Biochemist: The target is the DUF3806 domain-containing protein from Micrococcaceae, and the binder is a nanobody. Residues are numbered straight along each chain, not by an antibody scheme.

Target sequence: MARRDTQVFYPSYQGLVTKLLDRSWTVDDGMDADQLQQLVESSIAAEQLQTRGLDATFQAIAPLALQEFYLALGVSEMMETNHFFFDPDELEVRDDMVMFVEDADESTVWGVPIDQTSLPDPIAFRRTVGADEPDHAGTWETTEMTVSELITDILTWNYSEDDVD

Starting nanobody: QVQLVETGGGLVQAGGSLRLSCATSGFTFDPRKMGWYRQAPGKERELVASITRNGIIVYADSVKGRFTISRDNAKNTISLEMNSLKPDDTAVYYCNIRLSISRRPQNWGQGTQVTVSS

A model of the two together, with the target as the first chain:
Amino acid sequence: MARRDTQVFYPSYQGLVTKLLDRSWTVDDGMDADQLQQLVESSIAAEQLQTRGLDATFQAIAPLALQEFYLALGVSEMMETNHFFFDPDELEVRDDMVMFVEDADESTVWGVPIDQTSLPDPIAFRRTVGADEPDHAGTWETTEMTVSELITDILTWNYSEDDVD
Amino acid sequence: QVQLVETGGGLVQAGGSLRLSCATSGFTFDPRKMGWYRQAPGKERELVASITRNGIIVYADSVKGRFTISRDNAKNTISLEMNSLKPDDTAVYYCNIRLSISRRPQNWGQGTQVTVSS
């Protein structure tokens, strides 16, 4: 069994293309596995963790649910809707959170704690900085959703309100 | 400060072609991602095409096969070659660059209007 962990969330993500874009998923929608690992390990987050003497490997930065998102959809238009998913080399740590998606207004960012990335599908957190509140502390709060649930919720929201038009 | 200037828009008949250009300046490091976006009246801004510094290119499904994004680091420009234009491509087109959150520019440019007539 070669890729034992790459199919836990991957089929659900593939299914979103059919469900939300009304077309078949193709291999061109996703990233190559070796390229993904290389990009994550050369990311902003990897550099930050290396400087702190922490584990900066692919597995330490990206939980499985996020890895499989990139493998399935990382080259698709779903990466940038009203929410901008970070490319793998853009992954960045702030406040000990690995940030992986933000909204188009750059007022909210979502992340996972760096000490929870070894879990396959950890709870995601968000940080909101109000446009009219420049001194907002950038408080992180739970979304009460896992990474895979958050990704699915974001994508469903972006396409369901538009009803394919 | 980062500056983005879009040019090359105009009025063109369906089936025609345009080439948009984006001059970029005001940064001292290689941006991680650059892209073209568009906004039609009454619609939200949407991705058209993006290119990372590592060469990953993404196109919106609606333009795939018709549009080509390219990047010229020596000239600090990105371009969008648009072929087989359709009335549905009518929009204001914007370029943008993506940096880390800690270095992100705050502004979109003015954009360039593309109008495709039947």

Every structure and effect we discuss is computed by a structural model, so it is likely but has not been verified by measurement. Let's begin with R98Q. In the starting design, which is our first reference, the binder's Arg98 sits in CDR3, packs against the target's Phe84 and forms a salt bridge with its Glu102. Is the interaction with the target likely to be reinforced by this mutation?

Structural biologist: No, it is likely undermined, and by a large margin; the reference stays. The model no longer places the nanobody confidently, so Gln98 has no contacts worth reading. Glutamine is polar but uncharged, so the probable problem is that it cannot replace arginine's positive charge beside an acidic residue.

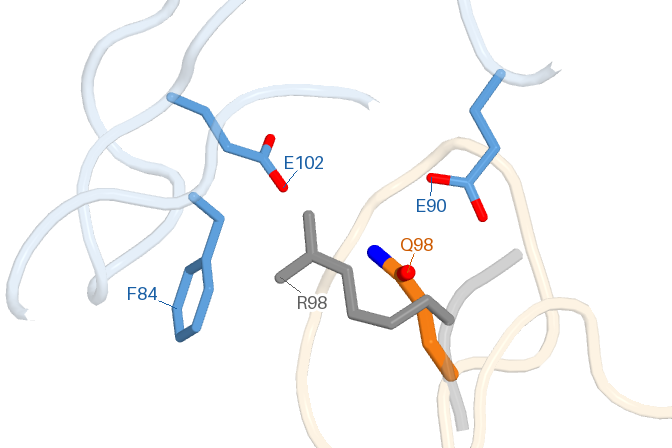
Close-up of R98Q, with the old side chain in gray, the new one in orange and the target's Phe84, Glu90 and Glu102 in blue. In every panel, a dashed line is a polar contact in that particular model; the description keeps to bonds found in a majority of the models.

Biochemist: Next is S102R, also in CDR3. The binder's Ser102 has no steady contact with the target. How would you characterise the effect of the mutation on binding?

Structural biologist: Unfavourable: predicted binding suffers, and the reference is kept. Yet Arg102 gains a modelled salt bridge with the target's Glu106, and the binder's Arg104 now packs on Ala104. The contacts alone don't explain the loss. The lesson is that an added salt bridge does not guarantee a better complex.

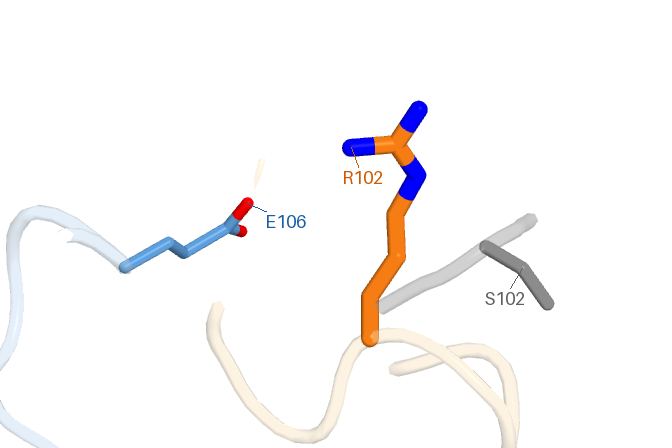
Close-up of S102R, with the old binder laid onto the new pose and the target's Glu106 drawn.

Biochemist: Now a pair, Y59L/R104S. Tyr59, in CDR2, only grazes the target's Glu77. Arg104, in CDR3, forms salt bridges with Glu102 and Glu106 and packs on Glu106. What's the likely effect?

Structural biologist: Likely no real change in binding, so the pair is not carried forward. Leu59 still only grazes Glu77, while Ser104 loses the steady contacts that Arg104 had. Serine is short and uncharged, so losing the salt bridges makes sense. The model seems to tolerate that loss here, but with two mutations made together we can't tell whether one offsets the other.

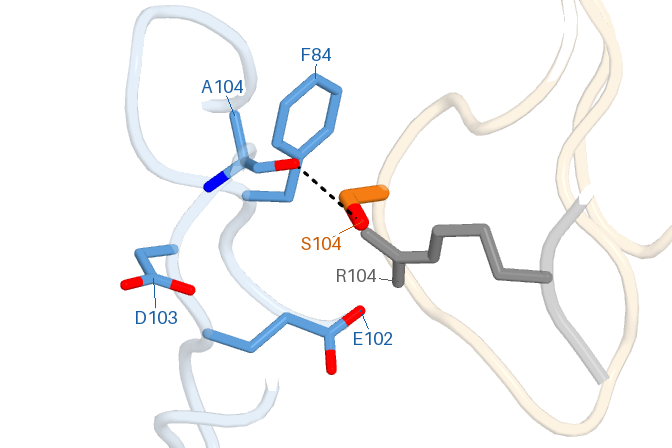
Close-up of R104S from the paired trial, with the old binder laid onto the new pose and the target's Phe84, Glu102, Asp103 and Ala104 drawn.

Biochemist: Take position 59 alone, then: Y59K. The reference still has Tyr59, with its slight contact to Glu77. What's the binding outcome?

Structural biologist: A reduction, according to the prediction, so Tyr59 stays. Lys59 touches Glu77 no more firmly than tyrosine did. Elsewhere, the binder's Arg32 gives up its salt bridge and hydrogen bond with the target's Asp89 and pairs with Glu90 instead. Whether that shift causes the loss is unclear; the contacts at position 59 itself don't account for it.

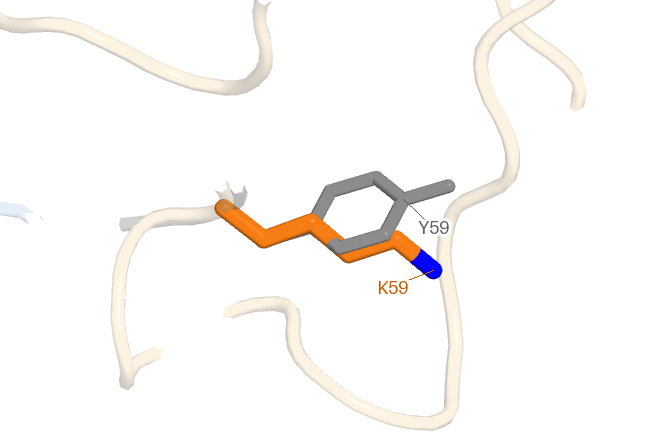
Close-up of Y59K, where no target residue is close enough to be drawn.

Biochemist: That brings us to Arg32 itself, in CDR1. In the reference it packs on the target's Ile44, forms a salt bridge with Asp89 and hydrogen-bonds to that residue's backbone. Is the interaction likely to be reinforced by R32Q?

Structural biologist: No, it is likely left as is, and the reference does not change. Gln32 loses those contacts and packs on Glu90. Meanwhile the binder's Arg98 gains a salt bridge with Glu90, which may compensate for the charge removed at position 32.

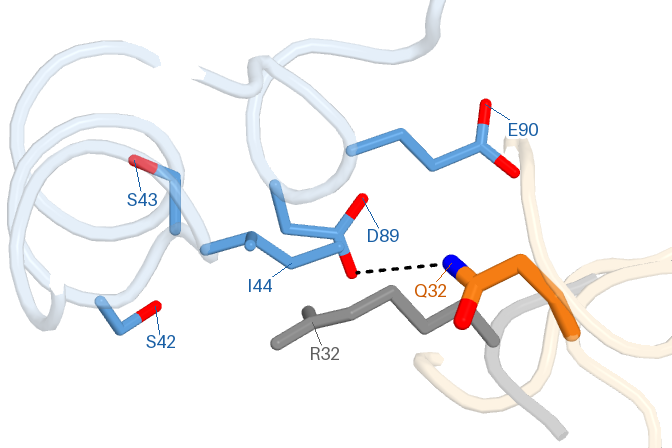
Close-up of R32Q, with the target's Ser42, Ser43, Ile44, Asp89 and Glu90 drawn.

Biochemist: Back to CDR3 for I101T. The binder's Ile101 makes only marginal contact with the target's Glu92. Characterise the effect on binding.

Structural biologist: Neutral: predicted binding is essentially unaltered, and Ile101 remains in the reference. Thr101 has no steady target contact. Since isoleucine was contributing so little there, a smaller, more polar side chain probably gives up little.

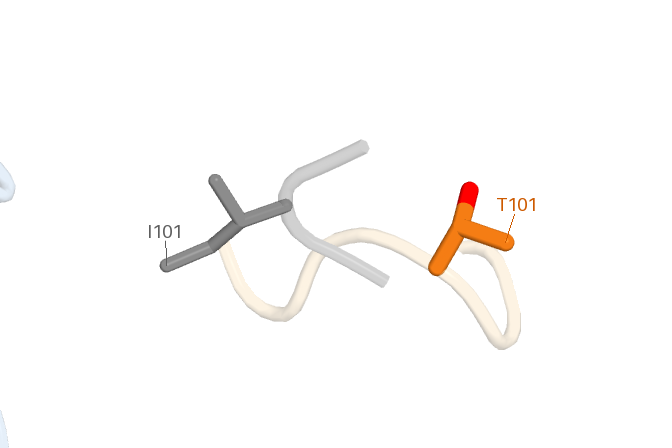
Close-up of I101T, with the old binder laid onto the new pose and no target residue close enough to be drawn.

Biochemist: Let's return to position 98 with R98Y. Arg98 still packs on the target's Phe84 and forms a salt bridge with Glu102. What's the likely effect of an aromatic side chain there?

Structural biologist: Likely a large loss in binding, so Arg98 stays. Tyr98 does keep the packing on Phe84, but the salt bridge with Glu102 is gone, as is the one between the binder's Arg32 and Asp89. Together with the glutamine result, this suggests that position 98 needs a positive charge, and that contact with Phe84 is not enough.

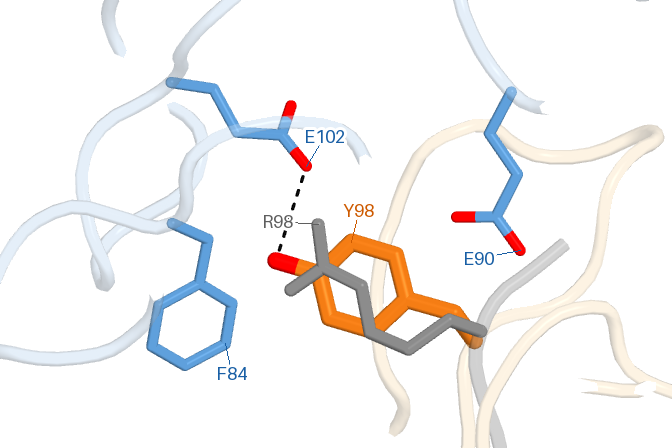
Close-up of R98Y, with the target's Phe84, Glu90 and Glu102 drawn.

Biochemist: On to V58Y in CDR2. The binder's Val58 packs on the target's Val75 and Ser76, in a loop. What's the binding outcome?

Structural biologist: A large predicted reduction; valine is retained. The model finds no placement it trusts, so there are no reliable new contacts to describe. Tyrosine is much bulkier than valine and carries a polar hydroxyl, so it probably fits poorly where a compact, greasy side chain had been.

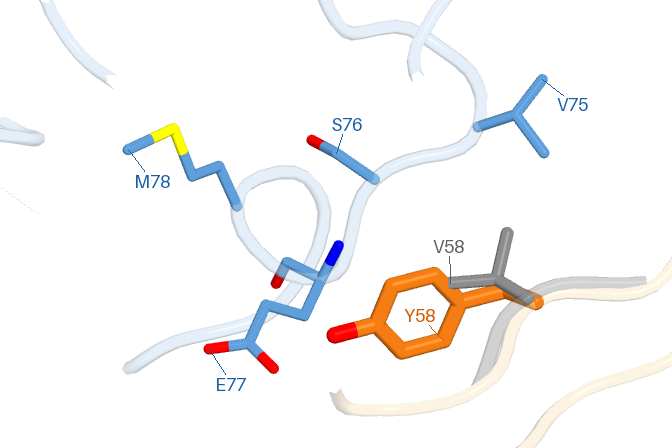
Close-up of V58Y, with the variant laid onto the earlier design's pose and the target's Val75, Ser76, Glu77 and Met78 drawn.

Biochemist: The same substitution can be made two residues earlier, as I56Y. Ile56, also in CDR2, packs on the target's Gln35, in a helix. Is the interaction likely to be reinforced?

Structural biologist: No, it is likely undermined, again severely, and the reference stands. The nanobody's placement becomes uncertain, so Tyr56 can't be assigned contacts. The larger aromatic ring may be hard to accommodate, though this one variant can't separate size from shape or polarity.

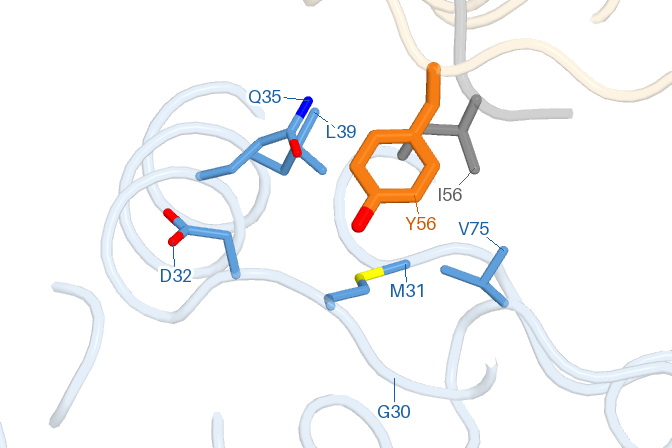
Close-up of I56Y, with the target's Gly30, Met31, Asp32, Gln35, Leu39 and Val75 drawn.

Biochemist: Now a smaller change at position 58: V58I. The reference has Val58 against Val75 and Ser76. How would you characterise the effect?

Structural biologist: Favourable: predicted binding improves, and V58I enters the reference. Ile58 packs on Val75 and Met79, both hydrophobic. The extra carbon probably extends that greasy contact without the bulk of tyrosine. Elsewhere, the binder's Ser50 gains a hydrogen bond to Glu80, and Arg32 exchanges its salt bridge with Asp89 for one with Glu90.

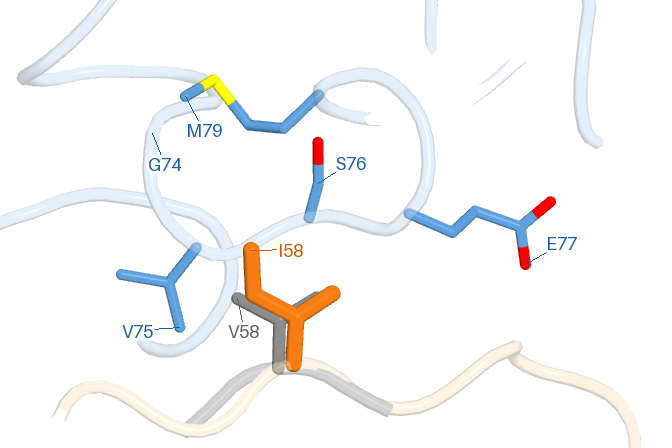
Close-up of V58I, with the target's Gly74, Val75, Ser76, Glu77 and Met79 drawn.

Biochemist: With Ile58 in place, consider K33Y. The binder's Lys33, in CDR1, packs on the target's Glu80 and forms salt bridges with Glu80 and Asp87. What's the likely effect?

Structural biologist: Likely a large loss in binding, so Lys33 is kept. Once more the model gives no placement firm enough to show what Tyr33 touches. Tyrosine has no positive charge to offer the two acids, which is a plausible reason for the drop.

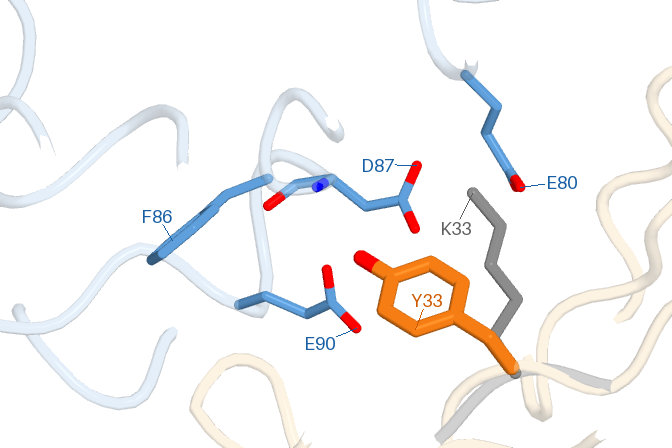
Close-up of K33Y, with the variant laid onto the earlier design's pose and the target's Glu80, Phe86, Asp87 and Glu90 drawn.

Biochemist: Another pair: I57L/R103Q. Ile57, in CDR2, brushes the target's Val75, and Arg103, in CDR3, brushes Glu106. What's the binding outcome?

Structural biologist: An improvement, in the model's estimate, and both mutations join the reference. Their own contacts stay slight: Leu57 still brushes Val75, and Gln103 has no steady contact. Around them, the binder's Lys33 and Thr52 now pack on Asp87 and Arg53 on Glu90, while Arg32 loses its contacts with Glu90 and Arg104 a backbone hydrogen bond to Glu106. The contacts don't reveal which mutation matters, or whether both do.

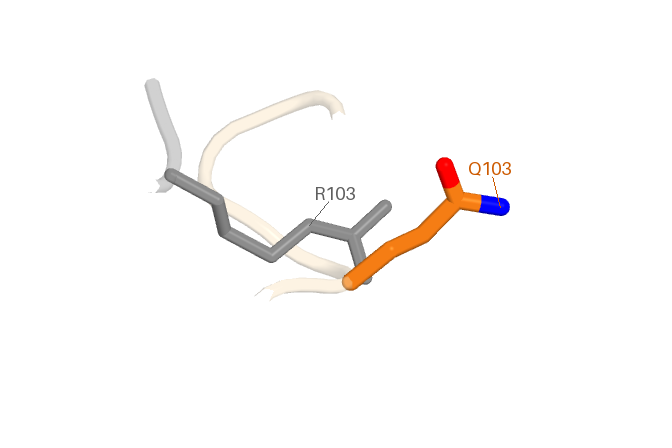
Close-up of R103Q from the paired trial, with the old binder laid onto the new pose and no target residue close enough to be drawn.

Biochemist: In this updated reference, the binder's Ile101 packs on the target's Met99. Is the interaction likely to be reinforced by I101G?

Structural biologist: Yes, likely reinforced, so Gly101 is carried forward. Glycine itself only skims Glu92, Arg94 and Glu102. Nearby, though, Ser102 gains a hydrogen bond to Glu102, Gln103 packs on Phe86, and Arg98 moves from Phe84 to a salt bridge with Glu80. Glycine has no side chain and is flexible, so it may let CDR3 settle into these contacts. They come at the cost of Lys33's packing on Glu80 and Arg53's on Glu90.

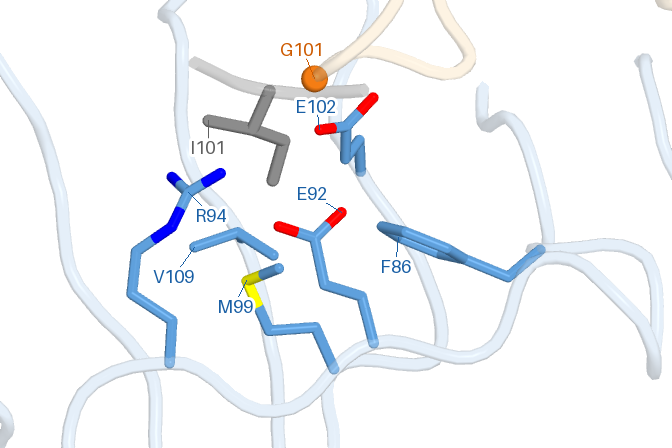
Close-up of I101G, with the target's Phe86, Glu92, Arg94, Met99, Glu102 and Val109 drawn.

Biochemist: What about K33R, which keeps the charge? Lys33 forms salt bridges with Glu80 and Asp87 and packs on Asp87. Characterise the effect on binding.

Structural biologist: Unfavourable: predicted binding suffers, and lysine stays. Arg33 retains both salt bridges and packs on Glu80 instead of Asp87. However, the binder's Asp61 no longer packs on Glu77, and Arg104 loses its packing on Asp103 and a backbone hydrogen bond to Glu102. So charge alone is not sufficient at position 33; arginine's larger head group may fit less well.

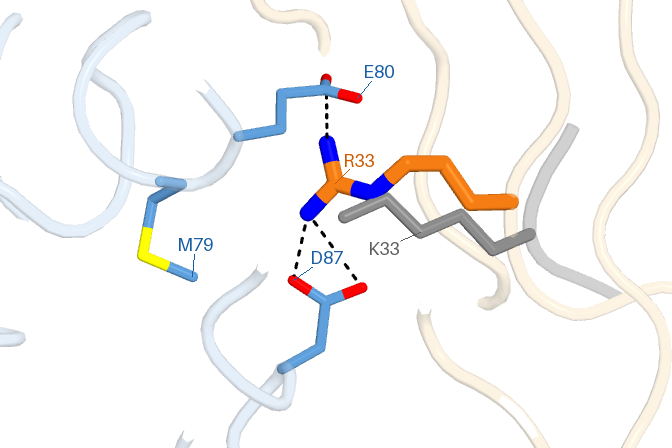
Close-up of K33R, with the target's Met79, Glu80 and Asp87 drawn.

Biochemist: Then S50K, in CDR2, close to the same acids. The binder's Ser50 hydrogen-bonds to Glu80. What's the likely effect?

Structural biologist: Likely a large loss in binding, so Ser50 remains. Lys50 does form salt bridges with Glu80 and Asp87, but Lys33 stops packing on Asp87 and pairs with Glu90, and Leu47 no longer packs on Glu77. A second lysine probably crowds and competes with the one already there.

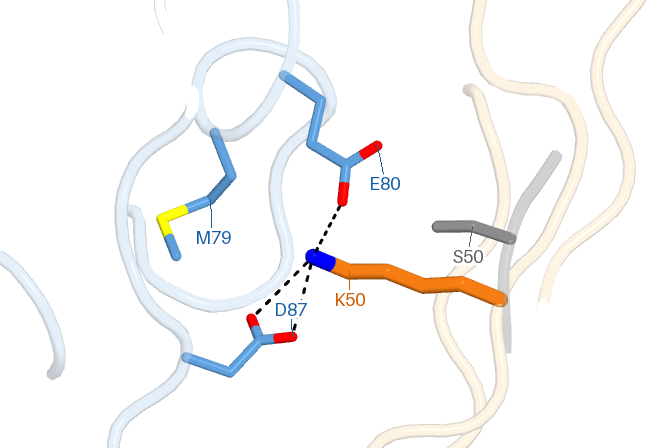
Close-up of S50K, with the target's Met79, Glu80 and Asp87 drawn.

Biochemist: Position 58 again, with I58H. Ile58 now packs on the target's Val75. What's the binding outcome?

Structural biologist: A large predicted reduction, and isoleucine is kept. The binding pose is no longer reliable, so His58 has no dependable contacts. Histidine is a more polar ring, probably a poor match for a hydrophobic neighbour such as Val75.

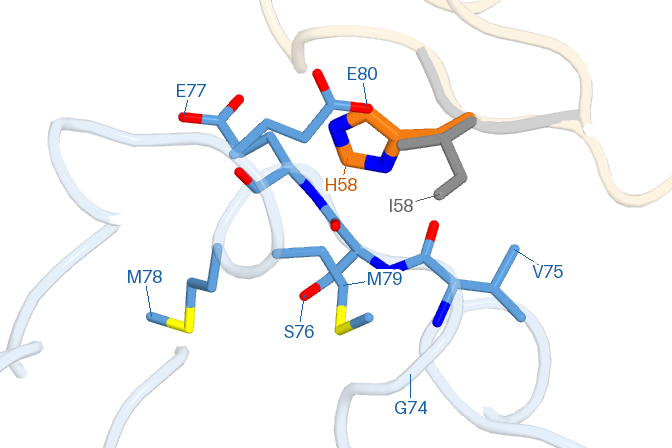
Close-up of I58H, with the variant laid onto the earlier design's pose and the target's Gly74, Val75, Ser76, Glu77, Met78, Met79 and Glu80 drawn.

Biochemist: And R98K? In the current reference, the binder's Arg98 forms a salt bridge with the target's Glu80. Is the interaction likely to be reinforced?

Structural biologist: No, it is likely left as is, so the reference keeps arginine. Lys98 preserves the salt bridge with Glu80, although Arg104 stops packing on Asp103. Retaining the positive charge probably explains why this swap is tolerated when glutamine and tyrosine were not.

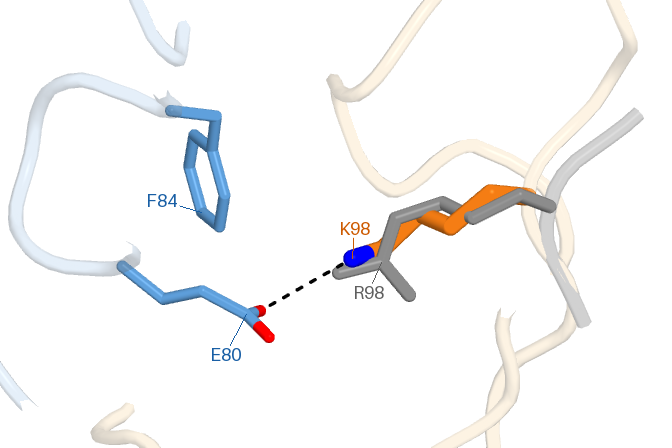
Close-up of R98K, with the target's Glu80 and Phe84 drawn.

Biochemist: Which design is best overall, then?

Structural biologist: The one carrying V58I, I57L/R103Q and I101G, which is predicted to be far better than the starting nanobody.

Final nanobody: QVQLVETGGGLVQAGGSLRLSCATSGFTFDPRKMGWYRQAPGKERELVASITRNGILIYADSVKGRFTISRDNAKNTISLEMNSLKPDDTAVYYCNIRLSGSQRPQNWGQGTQVTVSS

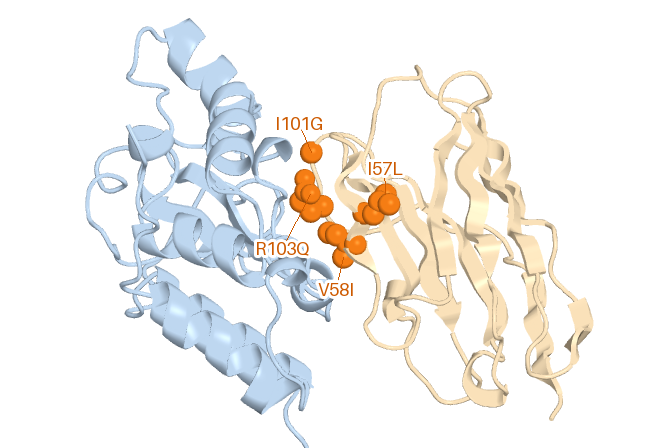
The whole final complex, with the target in pale blue, the binder in pale orange and the side chains that differ from the start as orange spheres.

Biochemist: What does this target want from a binder?

Structural biologist: The predictions favor positive charge placed precisely against an acidic surface. At position 33, lysine serves Glu80 and Asp87 better than arginine or tyrosine does. At position 98, arginine or lysine works, while glutamine and tyrosine are costly. Ser50 should stay small, since a lysine there disturbs its neighbours.

Beside the acids, Val75 and Met79 favor a compact aliphatic side chain at position 58: isoleucine over valine, with tyrosine and histidine avoided. Ile56 is also best kept rather than replaced by tyrosine.

In CDR3, glycine at 101 is favored in the later design, where Ser102, Gln103 and Arg104 all contact Glu102. Arginine at 102 was unfavorable in the starting design. Leu57 and Gln103 are worth keeping together, as their separate effects are unknown. Arg32 looks replaceable by glutamine, at least in the starting design, and Tyr59 is better not changed to lysine. Above all, avoid adding charge merely because an acid is nearby: a new salt bridge can come with a worse predicted complex.